Mutating an antibody Fv against a DUF551 domain-containing protein

The target was a DUF551 domain-containing protein from Alphaproteobacteria, possibly one domain of it: MITAKYIPWEPIATLPEDRKDGRRLLLWEIDVPVIGRWDSGRESWEDPESMHVLEEVTHWADINPPV

The starting binder was an antibody Fv with a heavy chain (HC) and a light chain (LC): VH: EVQLAESGGGLVQPGGSLRLSCAASGFTFEGKIMHWVRQVTGNGLEWVSTILNEKNIDYSDSVKGRFTVSRENAKNALFLQINGLRAGDTAVYYCARFRRRRGVWIDLWGRGTLVTVSS VL: DIQMTQSPSSLSASLGDRVTITCRASQTVSSWLNWYQQKPGKAPKLLIYGASTLQIGVPSRFSGSGSGTDFTLTISSLQPEDFATYYCQQDHNEYQPTFGQGTRLEIK

The predicted pose of the binder on its target:
Amino acid sequence: MITAKYIPWEPIATLPEDRKDGRRLLLWEIDVPVIGRWDSGRESWEDPESMHVLEEVTHWADINPPV
Amino acid sequence: EVQLAESGGGLVQPGGSLRLSCAASGFTFEGKIMHWVRQVTGNGLEWVSTILNEKNIDYSDSVKGRFTVSRENAKNALFLQINGLRAGDTAVYYCARFRRRRGVWIDLWGRGTLVTVSS
Amino acid sequence: DIQMTQSPSSLSASLGDRVTITCRASQTVSSWLNWYQQKPGKAPKLLIYGASTLQIGVPSRFSGSGSGTDFTLTISSLQPEDFATYYCQQDHNEYQPTFGQGTRLEIK
Repeated sequence: MITAKYIPWEPIATLPEDRKDGRRLLLWEIDVPVIGRWDSGRESWEDPESMHVLEEVTHWADINPPV
Repeated sequence: EVQLAESGGGLVQPGGSLRLSCAASGFTFEGKIMHWVRQVTGNGLEWVSTILNEKNIDYSDSVKGRFTVSRENAKNALFLQINGLRAGDTAVYYCARFRRRRGVWIDLWGRGTLVTVSS
Repeated sequence: DIQMTQSPSSLSASLGDRVTITCRASQTVSSWLNWYQQKPGKAPKLLIYGASTLQIGVPSRFSGSGSGTDFTLTISSLQPEDFATYYCQQDHNEYQPTFGQGTRLEIK
């Protein structure tokens, strides 16, 4: 039986510290989902391809491979 | 309407200080990267400083140690404290917001405020 | 800081000329380069972003090309309103969005 799936968004305040290791995450920035990572040197979220700052990140989710 | 408005420029002696202000309106100010950019009369644009928050501030090499950027999010205000002023600091100072979102570059400029350093 | 060097610093040209301005970055900025036009007493106006994408409302005679460290702005047929100063700006590092020193385009 296959159930419908949705992205398990969590408030950014709930992010565990081990997720700030530079891994890619799904982030909710303002009104869209983006792929981002924590830049520990700047203590900010950034786009991993362009290194642009992600502003107003409100939610996160892990990126999990398909099952 | 989205706007930035600078103030606090003026005439100052070498070695003096000024505090520039920027009033932001028409957008949510807190959490946004903000910039100061200056332009010497008849010359080029020079990035001066960037602030996201107290822990994320950058200065150009030409102003490090003399300039201090800050913000008051409750007042939607950006500030630049400019100390130890030299003739080379004479410029129009712009408050700016730059952002790249989904490949698109968005630029917002204030009208500028003139700082003149004279002996 | 990523240094941006424009060439030439100034240029004289006639109406209808094809004009080329170059910008070199001290390290790769990928395609994250913007071009601005500025007229005296005005704030800079964005012409091109992402090296080659024309901003809305900018005439098609403007074009941009390049990636990495070497970039070009071209005006295919110079018009009277195009006499201005032109700046490149990198946004590869949004915390330090450095500008070129500018290229002044004057009427011959």

Numbering runs sequentially along each chain rather than following an antibody scheme. The site on the target comprised E29 to V32, G41 to S44 and S50 to E56, mostly loops with a few strand residues. It offered acidic side chains at E29, D31, E43, E55 and E56, a basic one at R42, and packing surfaces at I30, V32, H52 and V53.

All structures and binding effects described here, however plausible, were computed rather than measured. Each trial mutated the parent sequence, meaning the best design up to that point, and was compared with it.

Trial 1 changed N to W at HC position 56, R to T at HC 100 and E to W at LC 94. HC N56 had hydrogen-bonded to and packed on target R42. HC R100 and LC E94 had both rested on target H52, bonding to the backbone of target S50 and V53 respectively. Introduced into the parent sequence, these mutations produced a predicted loss in binding. The variant could not be placed reliably on the target, perhaps because several polar anchors were altered together.

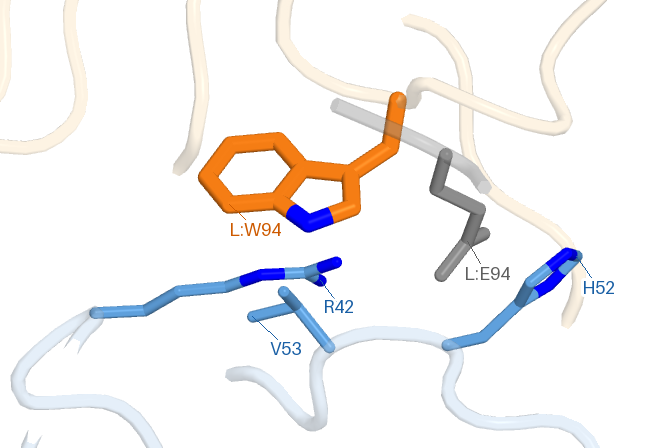
E to W at LC 94 near target R42, H52 and V53, with the old side chain gray, the new one orange and target residues blue. Each close-up shows one of several predicted models, with close polar atoms joined by dashes; the text goes by what most predictions agree on, which may be fewer bonds.

Trial 2 changed L to I at HC 52 and Y to W at LC 95. The leucine had grazed target S44, while the tyrosine had hydrogen-bonded to it and packed on target R42 and V53. For this binder, the pair was predicted to be about binding-neutral. The isoleucine only brushed V53, and the tryptophan kept the packing without the hydrogen bond, suggesting that this bond mattered little.

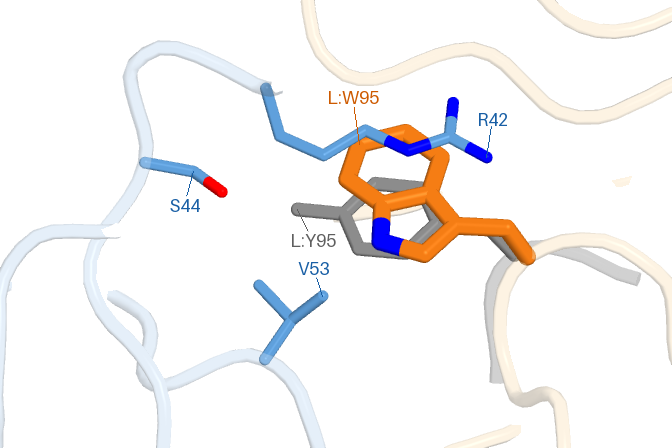
Y to W at LC 95, with target R42, S44 and V53.

Trial 3 changed K to R at HC 55, which had scarcely reached target E43, and Y to F at LC 95, removing the hydroxyl from the ring beside target R42, S44 and V53. By the model's reckoning, the variant was about as good a binder as the parent sequence. The arginine packed on E43 and formed a salt bridge, while the phenylalanine kept its packing but lost the bond to S44. These changes may have cancelled, or both may have been minor.

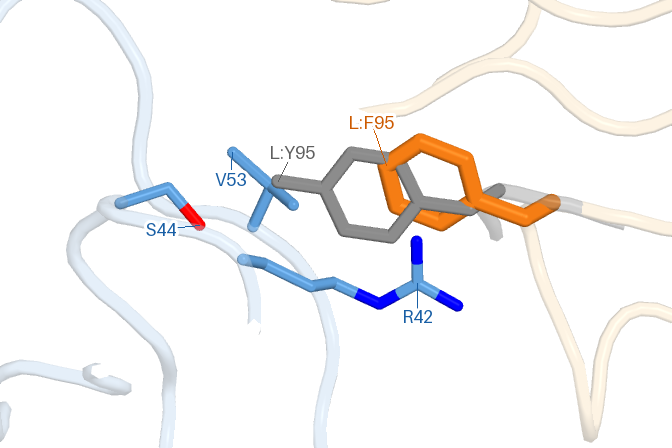
Y to F at LC 95, with target R42, S44 and V53.

Trial 4 changed R to K at HC 99 and I to L at HC 106, both in the third heavy-chain binding loop. The arginine had formed salt bridges with target E29 and E55, and the isoleucine had no stable target contact. Relative to the parent sequence, predicted binding improved greatly, and this variant became the new parent.

HC K99 hydrogen-bonded to the backbone of target V53 and packed on V53 and E55, while HC L106 stayed off the target. Elsewhere, HC R101 gained a salt bridge to target E29, and HC K55 gained one to target E43. Lysine's compact charged tip may have fitted against the backbone better than arginine's broad one, though an indirect contribution from HC L106 could not be excluded.

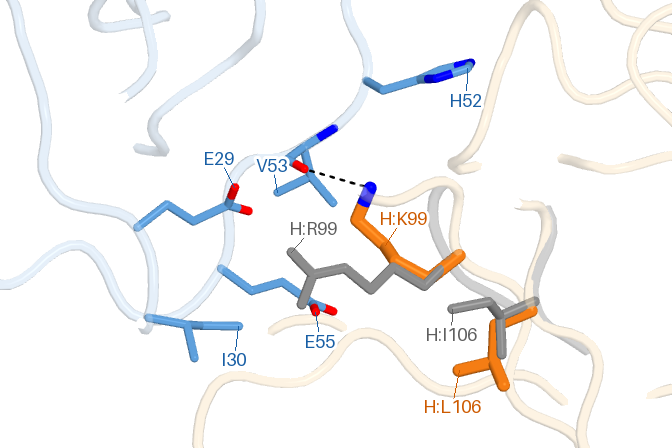
R to K at HC 99 and I to L at HC 106, with target E29, I30, H52, V53 and E55.

Trial 5 changed K to E at HC 99, W to F at LC 32 and N to D at LC 93. The lysine had held target V53 and E55, the tryptophan had packed on target H52, and the asparagine had made no lasting contact. What these mutations produced in the model was far weaker binding, with no trustworthy placement. Glutamate cannot donate lysine's hydrogen bond and would probably be repelled by E55, although the other mutations may have contributed.

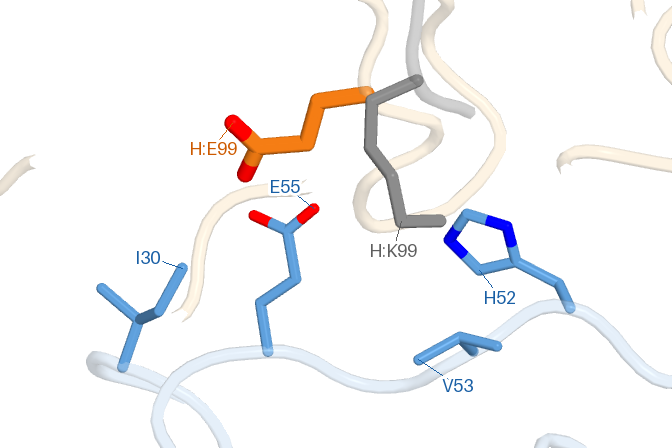
K to E at HC 99, with target I30, H52, V53 and E55.

Trial 6 changed L to M at HC 52 and W to E at LC 32. In the current parent, these residues packed on target V53 and H52 respectively. Together the mutations produced a predicted loss in binding. The methionine still packed on V53, and the glutamate both touched and hydrogen-bonded to H52. HC N53 gained a bond to the backbone of target E43, but HC R102 lost its salt bridge to target D31. The new bonds may have been poor compensation for that bridge and the broad tryptophan ring.

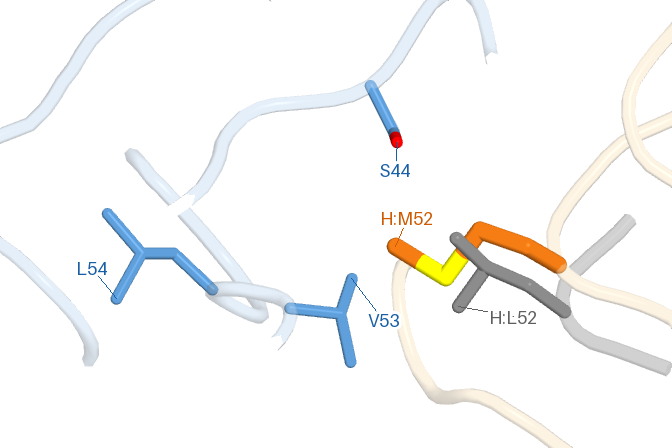
L to M at HC 52, with target S44, V53 and L54.

Trial 7 changed G to V at HC 31, at the fringe of target E55, and N to T at HC 56, which had packed on target R42 and bonded to its side chain and backbone. The pair was computed to be roughly binding-neutral. The valine remained peripheral, and the threonine kept only the backbone bond. HC N53 gained bonds to the backbone of target R42 and E43, HC K55 traded its E43 salt bridge for packing on R42, and LC Y95 lost its bond to target S44. This region seemed to accept alternative contacts.

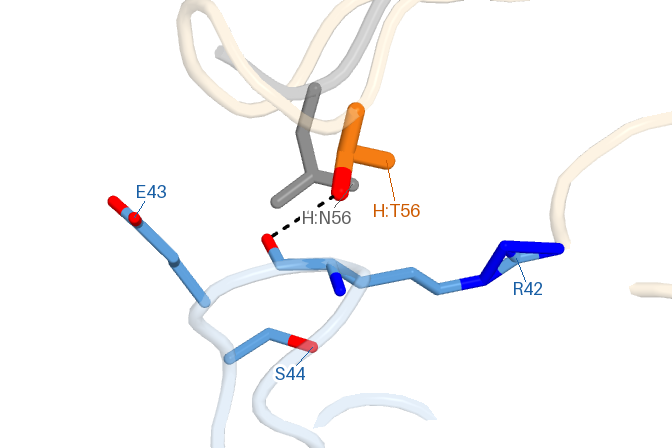
N to T at HC 56, with target R42, E43 and S44.

Trial 8 changed D to P at HC 58 and R to S at HC 97, which had formed salt bridges with target R42 and E55 respectively. By the model's reckoning, this was a far weaker binder than the parent sequence, and its position on the target was uncertain. Neither replacement could pair charges, and proline may also have distorted the backbone.

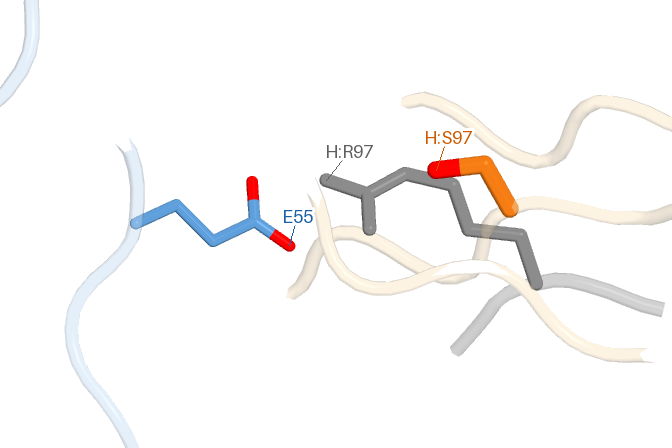
R to S at HC 97, with target E55.

Trial 9 changed K to R at HC 99 and E to Q at LC 94. Both old residues had hydrogen-bonded to the backbone of target V53, with the lysine packing on V53 and E55 and the glutamate on target H52. Predicted binding deteriorated. The glutamine preserved the glutamate's contacts and added packing on V53, whereas the arginine merely skimmed E55. Losing the lysine's hold was therefore the likelier cause.

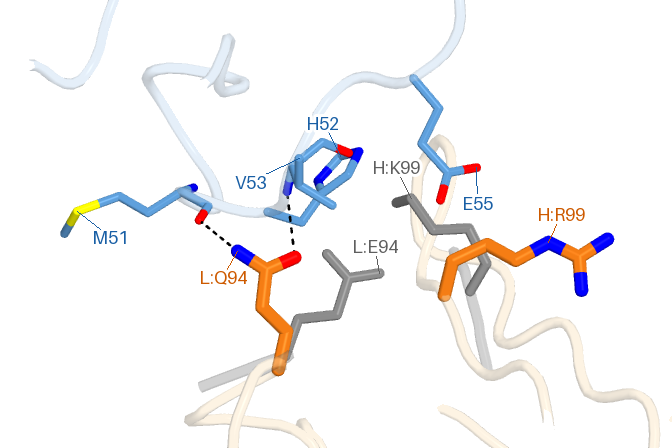
E to Q at LC 94 and K to R at HC 99, with target M51, H52, V53 and E55.

Trial 10 changed D to Y at HC 58, K to R at HC 99 and Y to F at LC 95. The aspartate had paired with target R42, the lysine had held target V53 and E55, and the tyrosine had packed on R42 and V53. The modelled result was far weaker binding.

HC Y58 found no steady contact, and LC F95 kept its packing. HC R99 formed salt bridges with target E55 and E56 but lost V53. Among other shifts, HC R97 gained a bridge to E56, while HC K32 and HC R102 lost theirs to target E56 and D31. New charge pairs apparently could not replace the contacts surrendered.

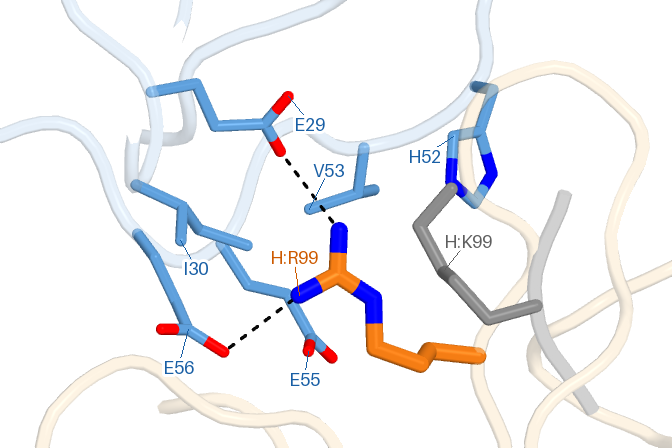
K to R at HC 99, with target E29, I30, H52, V53, E55 and E56.

Trial 11 changed K to R at HC 99 and E to N at LC 94, again altering both residues bonded to the backbone of target V53. These mutations produced a large predicted loss in binding. The asparagine kept that bond and added one to target H52, but the arginine hardly met target E55. HC K32 also lost its packing on E55, and LC Y95 its bond to target S44. The result again pointed to lysine at HC 99, though the contacts did not clearly explain why the loss exceeded that of trial 9.

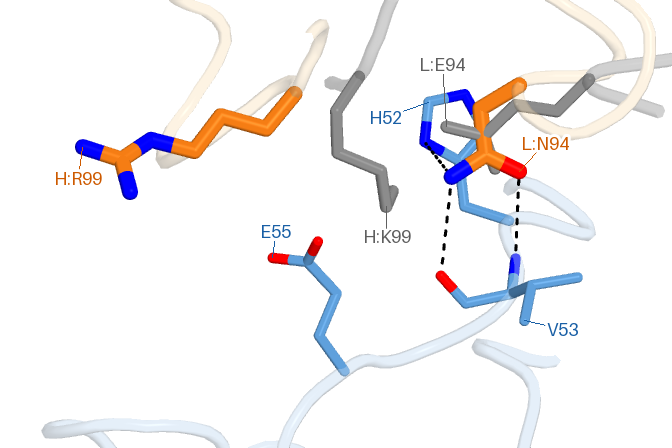
E to N at LC 94 and K to R at HC 99, with target H52, V53 and E55.

Trial 12 changed I to L at HC 33 and L to F at HC 52. In the parent, the isoleucine had hydrogen-bonded through its backbone to target E55, and the leucine had packed on target V53. The pair was predicted to help binding, and both mutations were carried forward.

HC L33 kept the backbone bond and packed on V53, while HC F52 spanned target S44 and V53. Fuller nonpolar cover of the valine probably outweighed the hydrogen bonds lost from HC R101 to the backbone of target E29 and from LC Y95 to S44.

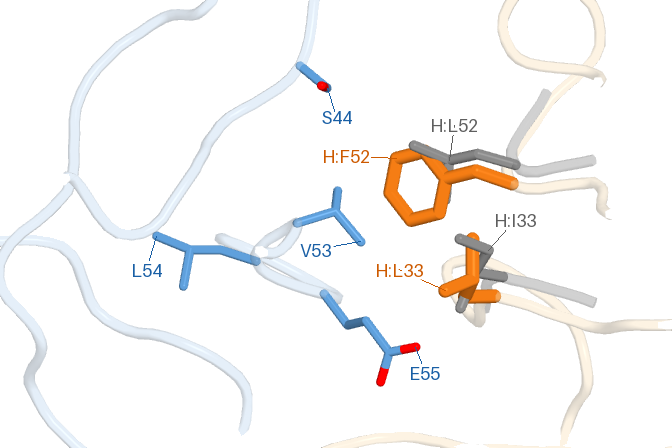
L to F at HC 52 and I to L at HC 33, with target S44, V53, L54 and E55.

Trial 13 changed F to L at HC 52, which had covered target S44 and V53, and Y to F at LC 95, which had packed on target R42. By the model's reckoning, the variant was a weaker binder than the parent sequence. LC F95 still packed on R42, but HC L52 no longer packed on S44, and HC L33 lost V53. HC T28 and HC K32 gained packing on target E56. Since the same LC mutation had been part of a neutral pair in trial 3, losing the ring at HC 52 seemed the more probable cause.

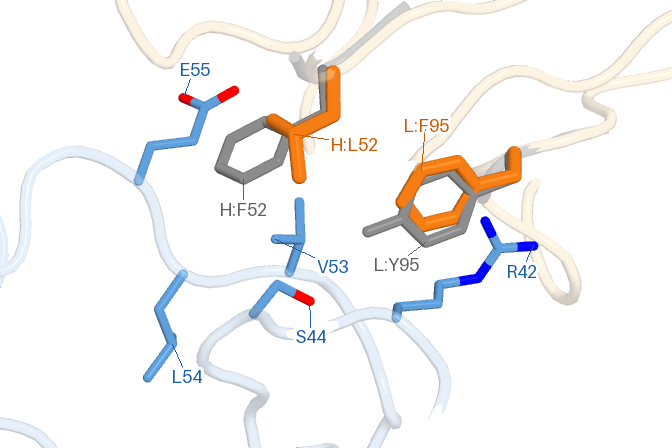
F to L at HC 52 and Y to F at LC 95, with target R42, S44, V53, L54 and E55.

Trial 14 changed K to E at HC 32 and R to Y at HC 102. The lysine had packed on target E55 and paired with E56, while the arginine had packed on target V32 and paired with D31. Predicted binding deteriorated sharply, and no reliable complex emerged. Removing positive charges and adding a negative one probably made the binder a poor match for these acidic loops.

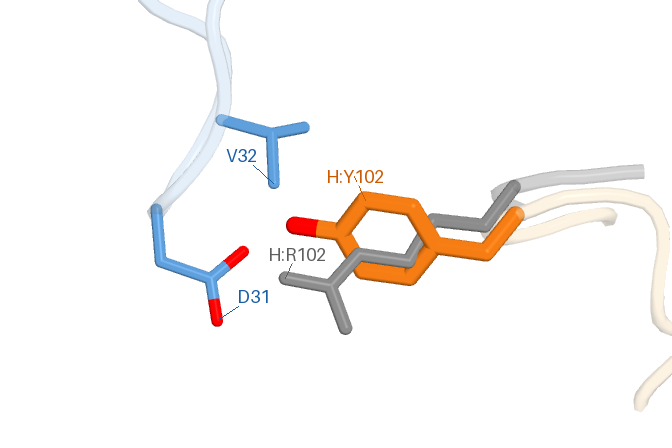
R to Y at HC 102, overlaid on the parent's pose, with target D31 and V32.

Trial 15 changed N to W at HC 56, D to Y at HC 58 and Y to E at LC 95. All had met target R42, through hydrogen bonds and packing, a salt bridge, and packing respectively. What the combination produced was tighter predicted binding, and it became the parent sequence.

HC W56 packed on target R42 and V53, HC Y58 packed on and hydrogen-bonded to R42, and LC E95 only grazed it. HC N53 gained bonds to the backbone of target R42 and E43, and HC T28 packed on target E56, while HC K55 lost its salt bridge to E43. Aromatic rings suit arginine's flat, charged end, which may explain the gain. Both HC mutations had appeared separately in losing variants, so their value may have depended on their neighbours, perhaps including room left by the LC tyrosine.

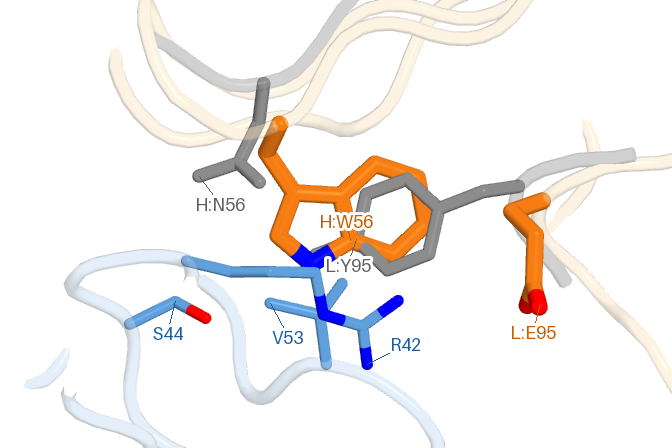
N to W at HC 56 and Y to E at LC 95, with target R42, S44 and V53.

Trial 16 changed K to D at HC 32 and E to S at LC 94. The lysine had engaged target E55 and E56, and the glutamate had packed on target H52 and bonded to the backbone of V53. These mutations produced a large predicted loss in binding and left the placement unresolved. As in trial 14, an acid at HC 32 would probably have repelled the target's glutamates, though the serine may also have cost packing.

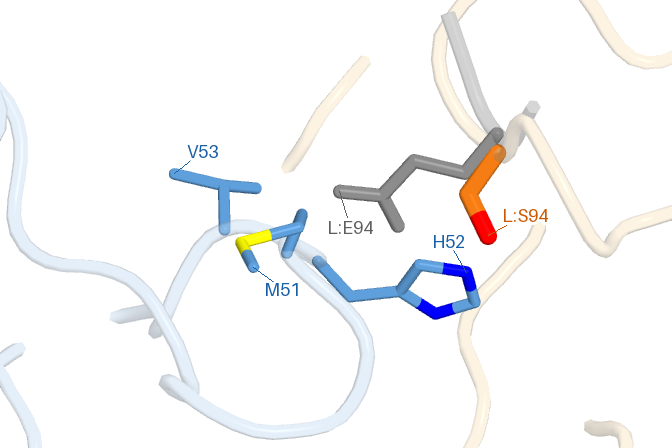
E to S at LC 94, overlaid on the parent's pose, with target M51, H52 and V53.

The best design overall came from trial 15 and carried the mutations of trials 4, 12 and 15. It had a confidently modelled interface and was predicted to bind far better than the starting Fv.

Its sequence was: VH: EVQLAESGGGLVQPGGSLRLSCAASGFTFEGKLMHWVRQVTGNGLEWVSTIFNEKWIYYSDSVKGRFTVSRENAKNALFLQINGLRAGDTAVYYCARFKRRRGVWLDLWGRGTLVTVSS VL: DIQMTQSPSSLSASLGDRVTITCRASQTVSSWLNWYQQKPGKAPKLLIYGASTLQIGVPSRFSGSGSGTDFTLTISSLQPEDFATYYCQQDHNEEQPTFGQGTRLEIK

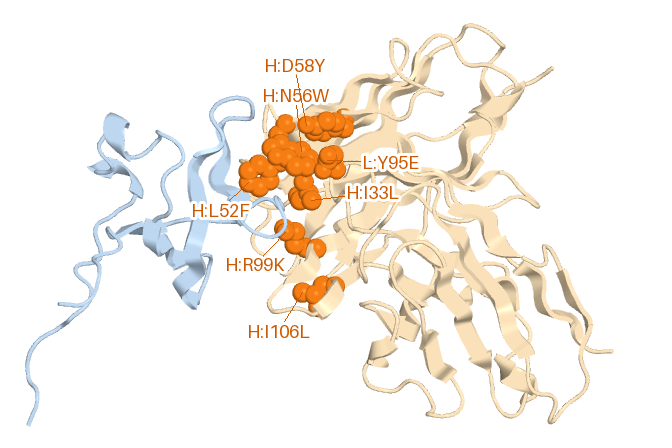
The final complex, with the target pale blue, the binder pale orange and side chains that differ from the start as orange spheres.

For this target, the predictions favored positive side chains facing the acidic loops: HC K32 at target E55 and E56, HC R97 at E55, HC R101 at E29 and D31, and HC R102 at D31. At HC 99 they favored lysine, bonded to the backbone of target V53. They also favored nonpolar cover of V53 by HC L33, F52 and W56, and aromatic rings at HC 56 and 58 against target R42, in the company of LC E95. Target H52 was held by LC W32 and E94 and by the backbone of LC D91 and H92.

The predictions argued against acids at HC 32 or 99, arginine at HC 99, giving up the basic residues at HC 97 or 102, and smaller side chains in place of HC F52 or LC W32. Because every trial combined mutations, these single-position preferences remained inferences. Across the trials, an added salt bridge or hydrogen bond was an unreliable guide, and the favored designs combined complementary charge with close packing around target V53 and R42.